Designing a minibinder for a Bacillus cereus guanylyltransferase

How does a small helical protein grip a surface that mixes exposed backbone, charged side chains and nonpolar patches? Polar groups need partners to replace the water they lose, while nonpolar groups need a close fit. This is the problem posed by our site on the probable molybdenum cofactor guanylyltransferase of Bacillus cereus.

Target sequence: MSKWAGIVLAGGMSSRFGEPKALASWQGSTFIEHILKVMTSALQEVVVISHSDIKERVEQFVQVPVIEDIPHYKGDGPLAGIVSGMEYIEADWYAIMPCDAPNVSQEWFTILLEQTSKEYDAVVPIINGRKQPLLAAYHNRVKEKIYALLQEEKRSMGQLLSQCNVKYIAGEDVQANADWFINVNTKEEYVQAQKDLSNE

Starting binder, 78 residues: SHRELVARFLRALTDEEAEEFIRFFYREVLGDEDAEDIAITGYMEEMVERQLEKMSPEEFEEFLKKNELFYEIYLRVQ

A model of the two together, with the target as the first chain:
């Protein structure tokens, strides 16, 4: 039986957003609280990867471990965050989640987990014509590929995927609800999302 | 300071300019030739900001010179 874990990429300060997105207010709590509620309902173990600047504050809102990147790769992006989570929790498969989509559903993780099999290193959705490598699942065997990339000073998820046997899934083919993937990436999107929910 | 200049530069970008800037960074600095196929997330933007902070001021300027729009913005916020 496969063991599943979650890795939440909380990040840190963002000059353009003006505050840590993970800690921004969302429907009476924070982005990270909403995301963790969903992930801990679907997955056996979950770890949060946080930049040191906000780690202590994130810990105030969550009931799961909060860790930083492995020191040697600190600030080296999603590859560093994913591999740090993989070192912290032993599992067969890992579901990755950024803090950008606080409206995600528990059903999405069920769909992701159903799409995995031993022949694939990763399951990656395609939403609106774009690959979503940070809303995806990875087998633990990709850990060595991640380390190899980091040692070569490579940082991109695209470079990881090019070395993986990837199952790409169209959201429509698995009946994913588009509302689960509404990204809150800008102040305008944040304000509009809050307004829509408040007025309803 | 260099950190403050990076922050001012990034804040001067519109949402559309920021997306293009992240893809520009991925192509030119990270060597990711398939950057157009990947959805841009806030986590990627944060990583780019941290990487820019690690550049020397000279490296930052030389990188921005590769794109006329971004170099013009850089000169404006200096």
């Amino acid at each position: 039986m496969s063991k599943w874990a979650g890795i939440v990429l909380a990040g840190g300060m963002s000059s353009r957003f003006g505050e840590p997105k993970a800690l921004a207010s969302w429907q009476g709590s924070t982005f990270i609280e909403h995301i963790l509620k969903v992930m801990t309902s679907a997955l056996q173990e979950v770890v949060v990867i946080s930049h040191s600047d906000i780690k202590e504050r994130v810990e105030q809102f969550v009931q799961v471990p909060v860790i930083e990147d492995i020191p040697h790769y600190k600030g080296d992006g999603p590859l560093a965050g994913i591999v740090s989570g993989m070192e912290y929790i032993e599992a067969d498969w890992y579901a990755i989640m950024p803090c950008d989509a606080p409206n995600v559903s528990q059903e999405w993780f069920t769909i992701l987990l159903e799409q995995t099999s031993k022949e694939y290193d990763a399951v990656v959705p395609i939403i609106n014509g774009r690959k979503q490598p940070l809303l995806a699942a990875y087998h633990n065997r990709v850990k060595e590929k991640i380390y190899a990339l980091l040692q070569e000073e490579k940082r991109s998820m695209g470079q990881l995927l090019s070395q993986c046997n990837v199952k790409y899934i169209a959201g429509e083919d698995v009946q994913a609800n588009a509302d689960w993937f509404i990204n809150v990436n800008t102040k305008e999107e944040y304000v509009q999302a809050q307004k829509d929910l408040s007025n309803e | 300071s260099h950190r403050e200049l990076v922050a001012r530069f990034l804040r001067a970008l519109t949402d559309e300019e920021a997306e293009e800037f992240i893809r520009f960074f991925y192509r030119e600095v990270l060597g990711d030739e398939d950057a157009e196929d990947i959805a841009i997330t806030g986590y990627m933007e944060e990583m780019v900001e941290r990487q820019l902070e690690k550049m020397s001021p000279e490296e930052f300027e030389e990188f921005l010179k590769k794109n006329e729009l971004f170099y013009e913005i850089y000169l404006r916020v200096q």

All structures and binding outcomes here are computer predictions, not measurements. Each mutant is built on the best design so far, the incumbent, and its swaps carry forward only if it does better.

1. Binder Arg23, in helix 2, sits near the like charge of target Arg130. Is predicted binding up, down or flat after R23K? Result: Flat. Lysine is also positive, so any repulsion presumably remains.

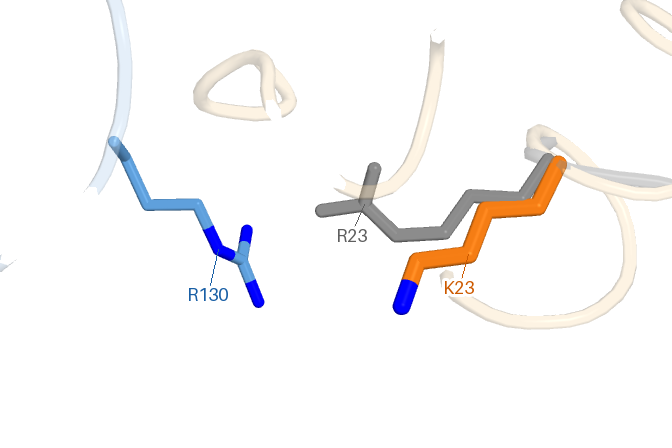
R23K beside target Arg130, with the old side chain gray, the new one orange and target residues blue. Each close-up shows one of several predicted models, with close polar atoms joined by dashes; the discussion ignores those that don't recur across predictions.

2. Binder Arg11, Ala18 and Asp37 rest against target Ser15, Arg16 and Lys131 respectively, while binder Arg50 hydrogen-bonds to the backbone of target Met13. What verdict would you give R11I/A18L/D37E/R50Y? Result: Neutral; predicted binding is flat. Glu37 forms a salt bridge with target Lys131, and Tyr50 trades the hydrogen bond for contact with target Lys74 and Gly75. Gains and losses may cancel.

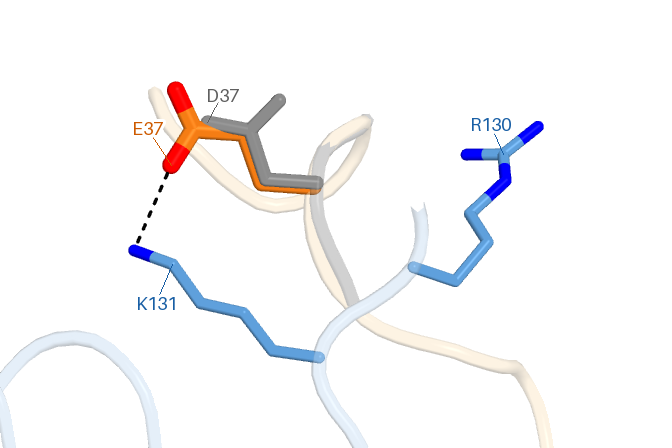
D37E with target Arg130 and Lys131.

3. Thr41, in a binder loop, only grazes target Asp100, Leu134 and Asn185. If we swap in T41V, does the binder hold on any differently? Result: Yes, it is predicted to hold on better, and this mutant becomes the incumbent. Val41 nestles against target Pro98, Leu134 and Asn183. Valine has a methyl where threonine has a hydroxyl, so it probably suits this largely nonpolar spot by filling it without burying a polar group.

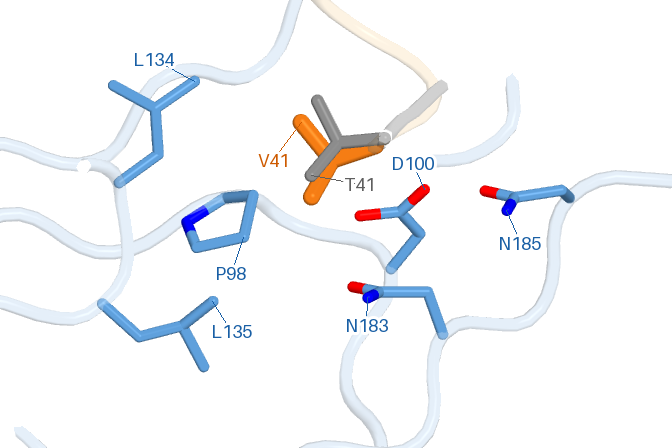
T41V among target Pro98, Asp100, Leu134 and Asn183.

4. Binder Glu49, in helix 3, hydrogen-bonds to the backbone and side chain of target Ser15. Is E49S harmful or helpful to the complex? Result: Neither; the prediction is roughly neutral. The shorter serine makes no lasting contact, which suggests that those bonds offer little advantage over bonds to water.

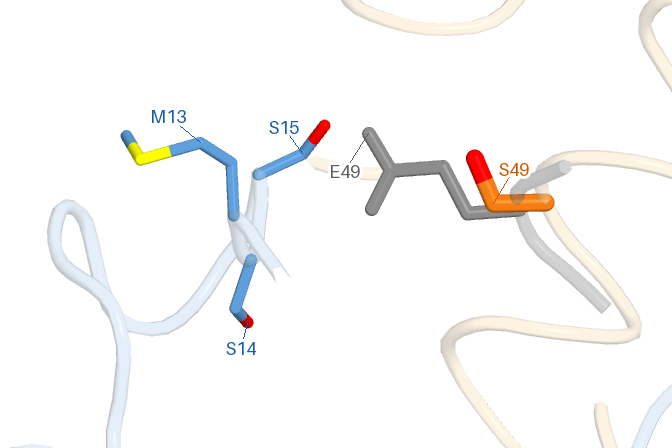
E49S beside target Met13, Ser14 and Ser15.

5. Binder Asp15 pairs with target Arg16 but lies near the negative target residues Glu188 and Glu189. Binder Asp37, Glu46 and Arg50 bond to the target backbone at Lys131, Gly12 and Met13 respectively. Does D15N/D37N/E46Q/R50Y strengthen or weaken the complex? Result: It is predicted to do neither. Asn15 hydrogen-bonds to target Arg16, Thr186 and Glu189, shedding both a salt bridge and a repulsion, perhaps an even trade. Asn37 and Gln46 preserve their backbone links, and Tyr50 again lies against target Lys74 and Gly75.

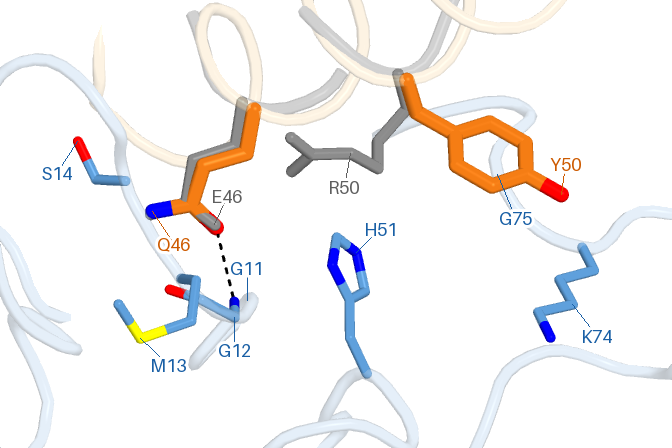
E46Q/R50Y with target Gly12, Met13, Lys74 and Gly75.

6. Binder Ile38 rests on target Lys131 and Pro133. Elsewhere on the binder, Thr14 skims target Arg16, Arg23 neighbours target Arg130, and Glu68 has no stable contact. Up, down or flat: binding after T14S/R23K/I38F/E68P? Result: Flat, as modelled. Phe38 keeps isoleucine's partners and reaches target Met157 and Gly158, while the other swaps gain no contacts. The ring seems to fit, though the wider contact brings no evident benefit here.

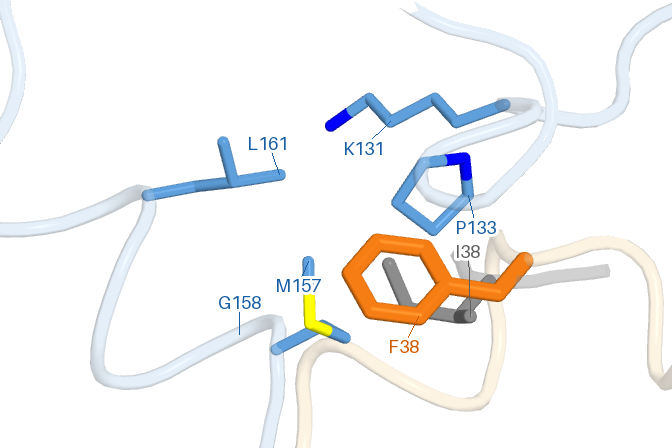
I38F with target Lys131, Pro133, Met157 and Gly158.

7. In the incumbent, Glu19 of helix 2 forms a salt bridge with target Arg130. What is your verdict on E19W? Result: Neutral; computed binding hardly moves. Trp19 leans on target Asn185 instead, so either the new contact offsets the lost bridge or neither matters much.

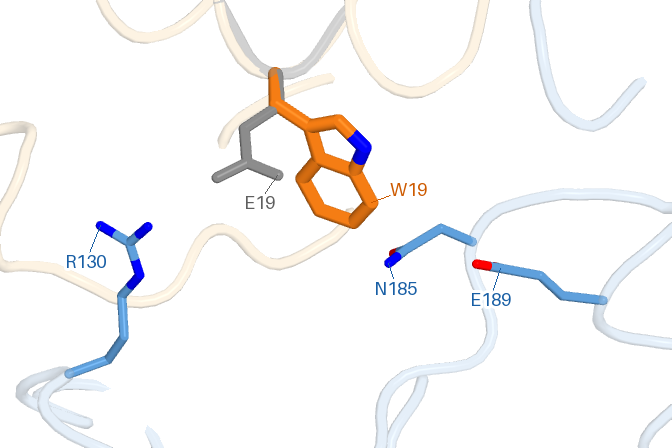
E19W with target Arg130, Asn185 and Glu189.

8. Asp32, in a binder loop, touches and hydrogen-bonds to target Ser156. Does the binder hold on any differently with D32S? Result: Not really; the predicted hold is much as before. Serine keeps the hydrogen bond, suggesting that a small polar group suffices without the charge.

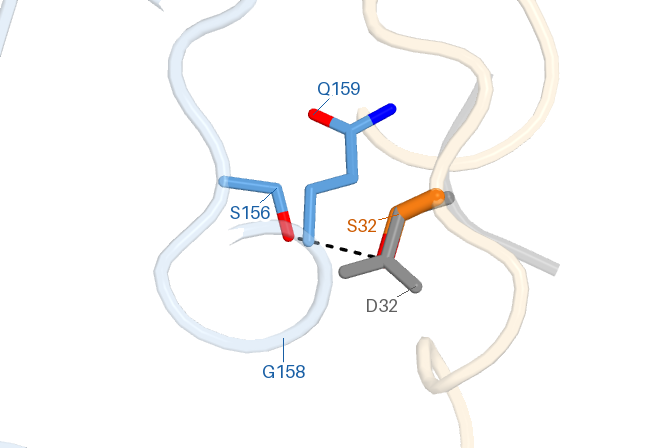
D32S beside target Ser156, Gly158 and Gln159.

9. Binder Met44, in helix 3, lies against target Leu134. Is M44E harmful or helpful? Result: Neither, according to the prediction. Glu44 only brushes target Pro78, Leu134 and Met157, so methionine's nonpolar contact appears dispensable.

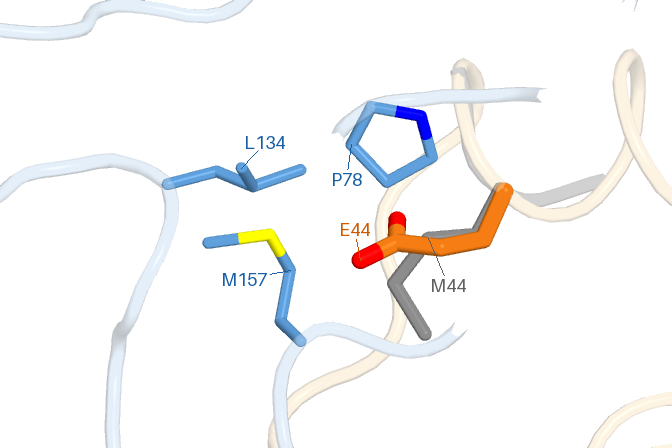
M44E with target Pro78, Leu134 and Met157.

10. Binder Asp37 touches target Lys131 and pairs with it backbone to backbone, while binder Ile38 covers target Lys131 and Pro133. Does D37L/I38Q strengthen or weaken the complex? Result: It weakens the modelled complex, so the incumbent stays. Leu37 retains only the backbone bond, and Gln38 makes just glancing contact. Putting a polar amide on a nonpolar patch is a plausible cause, but neither swap is tested alone, and leucine may share the blame.

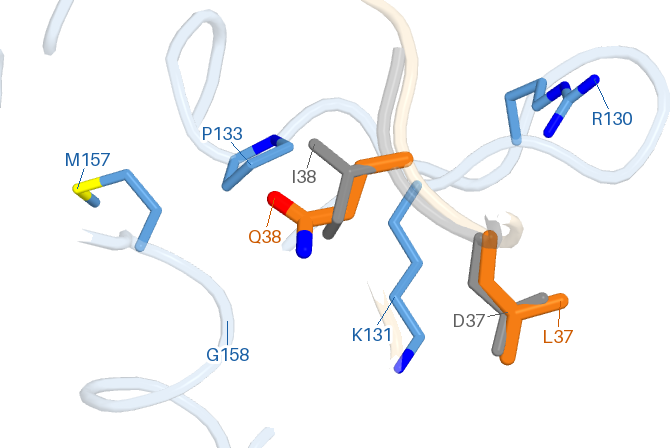
D37L/I38Q with target Arg130, Lys131 and Pro133.

11. Binder Thr14 and Glu45 lightly touch target Arg16 in the incumbent, Ile38 sits on target Lys131 and Pro133, and Met47 meets target Gly77 and Pro78. Does binding go up, go down or stay flat after T14S/I38F/E45M/M47S? Result: It is predicted to stay flat. Phe38 extends to target Met157, Gly158 and Leu161, and Met45 settles against target Arg16, but Ser47 nearly loses contact. Packing gained in one place may be given up in another.

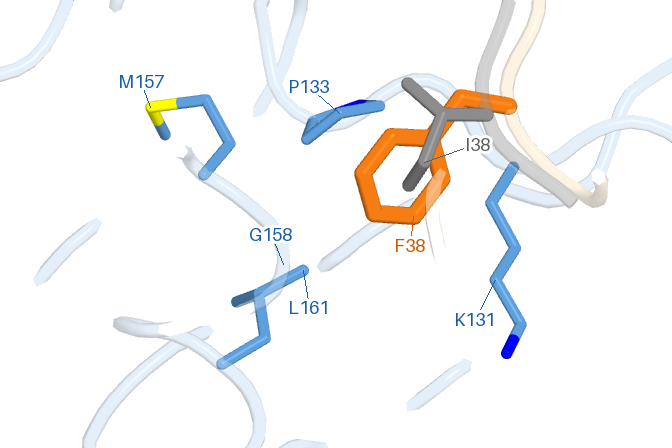
I38F with target Pro133, Met157, Gly158 and Leu161.

12. Binder Leu30, in helix 2, touches target Arg155 and bonds through its own backbone to target Gln159; binder Ile38 still rests on target Lys131 and Pro133. What verdict would you give L30Q/I38F? Result: Neutral; expected binding is about the same. Gln30 adds contact with target Lys154 and a hydrogen bond to the backbone of target Arg155, while Phe38 reaches target Gly158 and Leu161. The contacts do not explain why no gain follows.

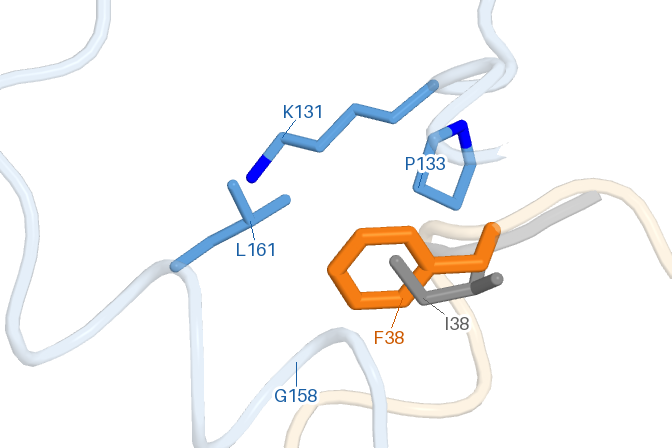
I38F with target Lys131, Pro133, Gly158 and Leu161.

13. Binder Tyr43, in helix 3, spreads across target Leu9, Ala10, Gly11, Gly77 and Pro78. Binder Met44 touches target Leu134, and binder Asp37 and Ile38 both meet target Lys131. If we swap in D37E/I38F/Y43E/M44D, does the hold change? Result: Yes, it is predicted to be slightly better, and all four swaps join Val41 in the incumbent. Glu37 adds a salt bridge to target Lys131, and Phe38 reaches target Gly158 and Leu161. Glu43 touches target Leu9 and Pro98 but approaches the like charge of target Asp100, and Asp44 has no steady partner. The loop's gains may outweigh the helix's losses, although Glu37 and Phe38 each appear in neutral mutants too, so no single swap earns the credit.

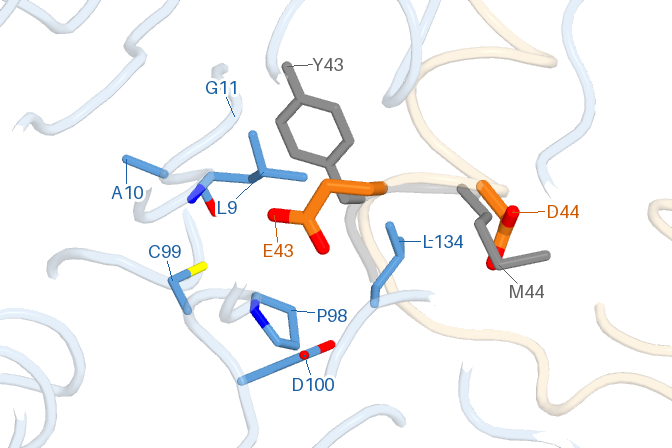
Y43E/M44D with target Leu9, Pro98, Asp100 and Leu134.

14. Binder Leu30 still rests on target Arg155, and binder Arg50 now lies against target Gly75. Is L30Q/R50Y harmful or helpful? Result: Helpful; predicted binding improves, and this mutant becomes the incumbent. Gln30 hydrogen-bonds to the target backbone at Glu153 and Arg155, and Tyr50 covers target Lys74 and Gly75. An amide suits exposed backbone, and a flat ring can lie close to glycine. Both swaps occur in earlier neutral mutants, however, so the benefit may depend on combining them or on the swaps already adopted.

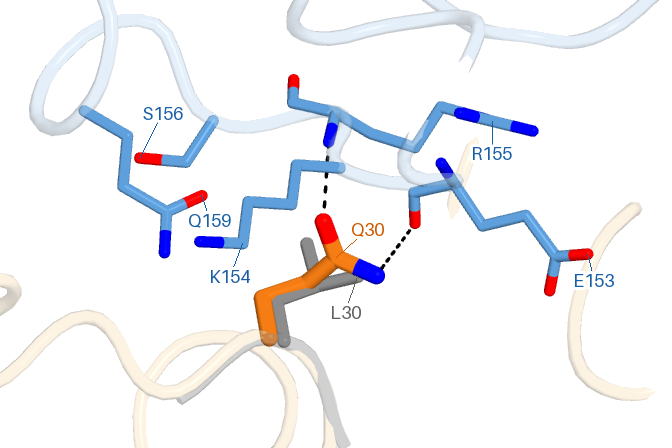
L30Q beside target Glu153, Lys154, Arg155 and Gln159.

15. Binder Asp44 scarcely reaches target Pro78 and Leu134. Does D44Q strengthen or weaken the complex? Result: Neither, in the prediction. Gln44 makes fuller contact with target Pro78, but as with M44E, the side chain here seems to matter little.

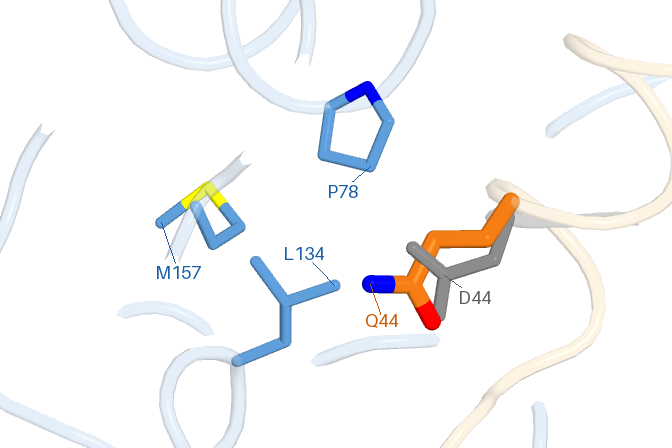
D44Q with target Pro78, Leu134 and Met157.

16. Binder Arg11, in helix 1, touches target Ser15, while binder Glu19 now only grazes target Arg130. Up, down or flat: binding after R11I/E19D? Result: Computed binding is flat. Ile11 keeps the contact with target Ser15, and Asp19 has no regular partner. Neither the positive charge at 11 nor the longer reach at 19 appears necessary.

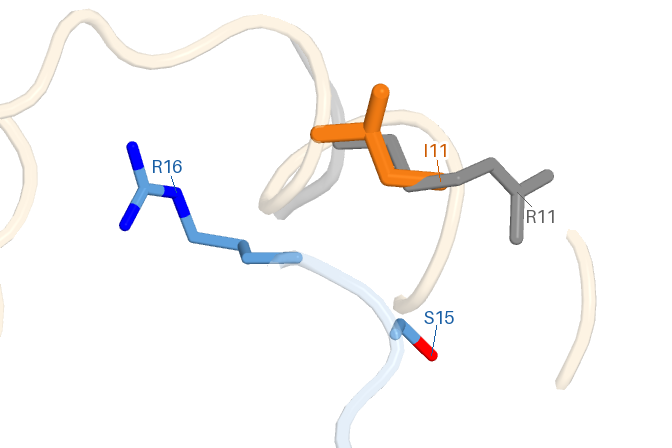
R11I beside target Ser15 and Arg16.

The best design is mutant 14, which carries L30Q/D37E/I38F/T41V/Y43E/M44D/R50Y. It is predicted to bind far better than the starting design, and its interface is modelled with confidence.

Final sequence: SHRELVARFLRALTDEEAEEFIRFFYREVQGDEDAEEFAIVGEDEEMVEYQLEKMSPEEFEEFLKKNELFYEIYLRVQ

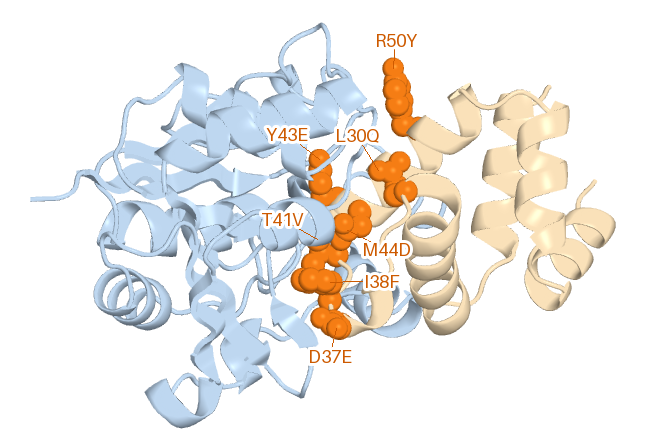
The final complex, with the target pale blue, the binder pale orange and side chains that differ from the start as orange spheres.

What does this target want from a binder? The predictions favor a loop that pairs its backbone with target Lys131 through binder positions 37 and 39, with nonpolar side chains close by. The clearest preference is valine over threonine at 41, facing target Pro98, the only gain traced to a single swap. Position 38 suits isoleucine or phenylalanine against target Pro133, and glutamate at 37 can reach the charge of target Lys131.

Beyond that loop, the predictions favor binder Gln30 together with Tyr50: an amide for the target backbone at Glu153 and Arg155, and a ring for target Lys74 and Gly75. Binder Asp15 and Glu45 form salt bridges with target Arg16, though mutants with an uncharged residue at either position fare about as well. Binder positions 11, 19, 32, 44 and 49 also tolerate the swaps tried. Avoid leucine at 37 combined with glutamine at 38, and avoid judging a swap by its added contacts alone, since many leave predicted binding where it was.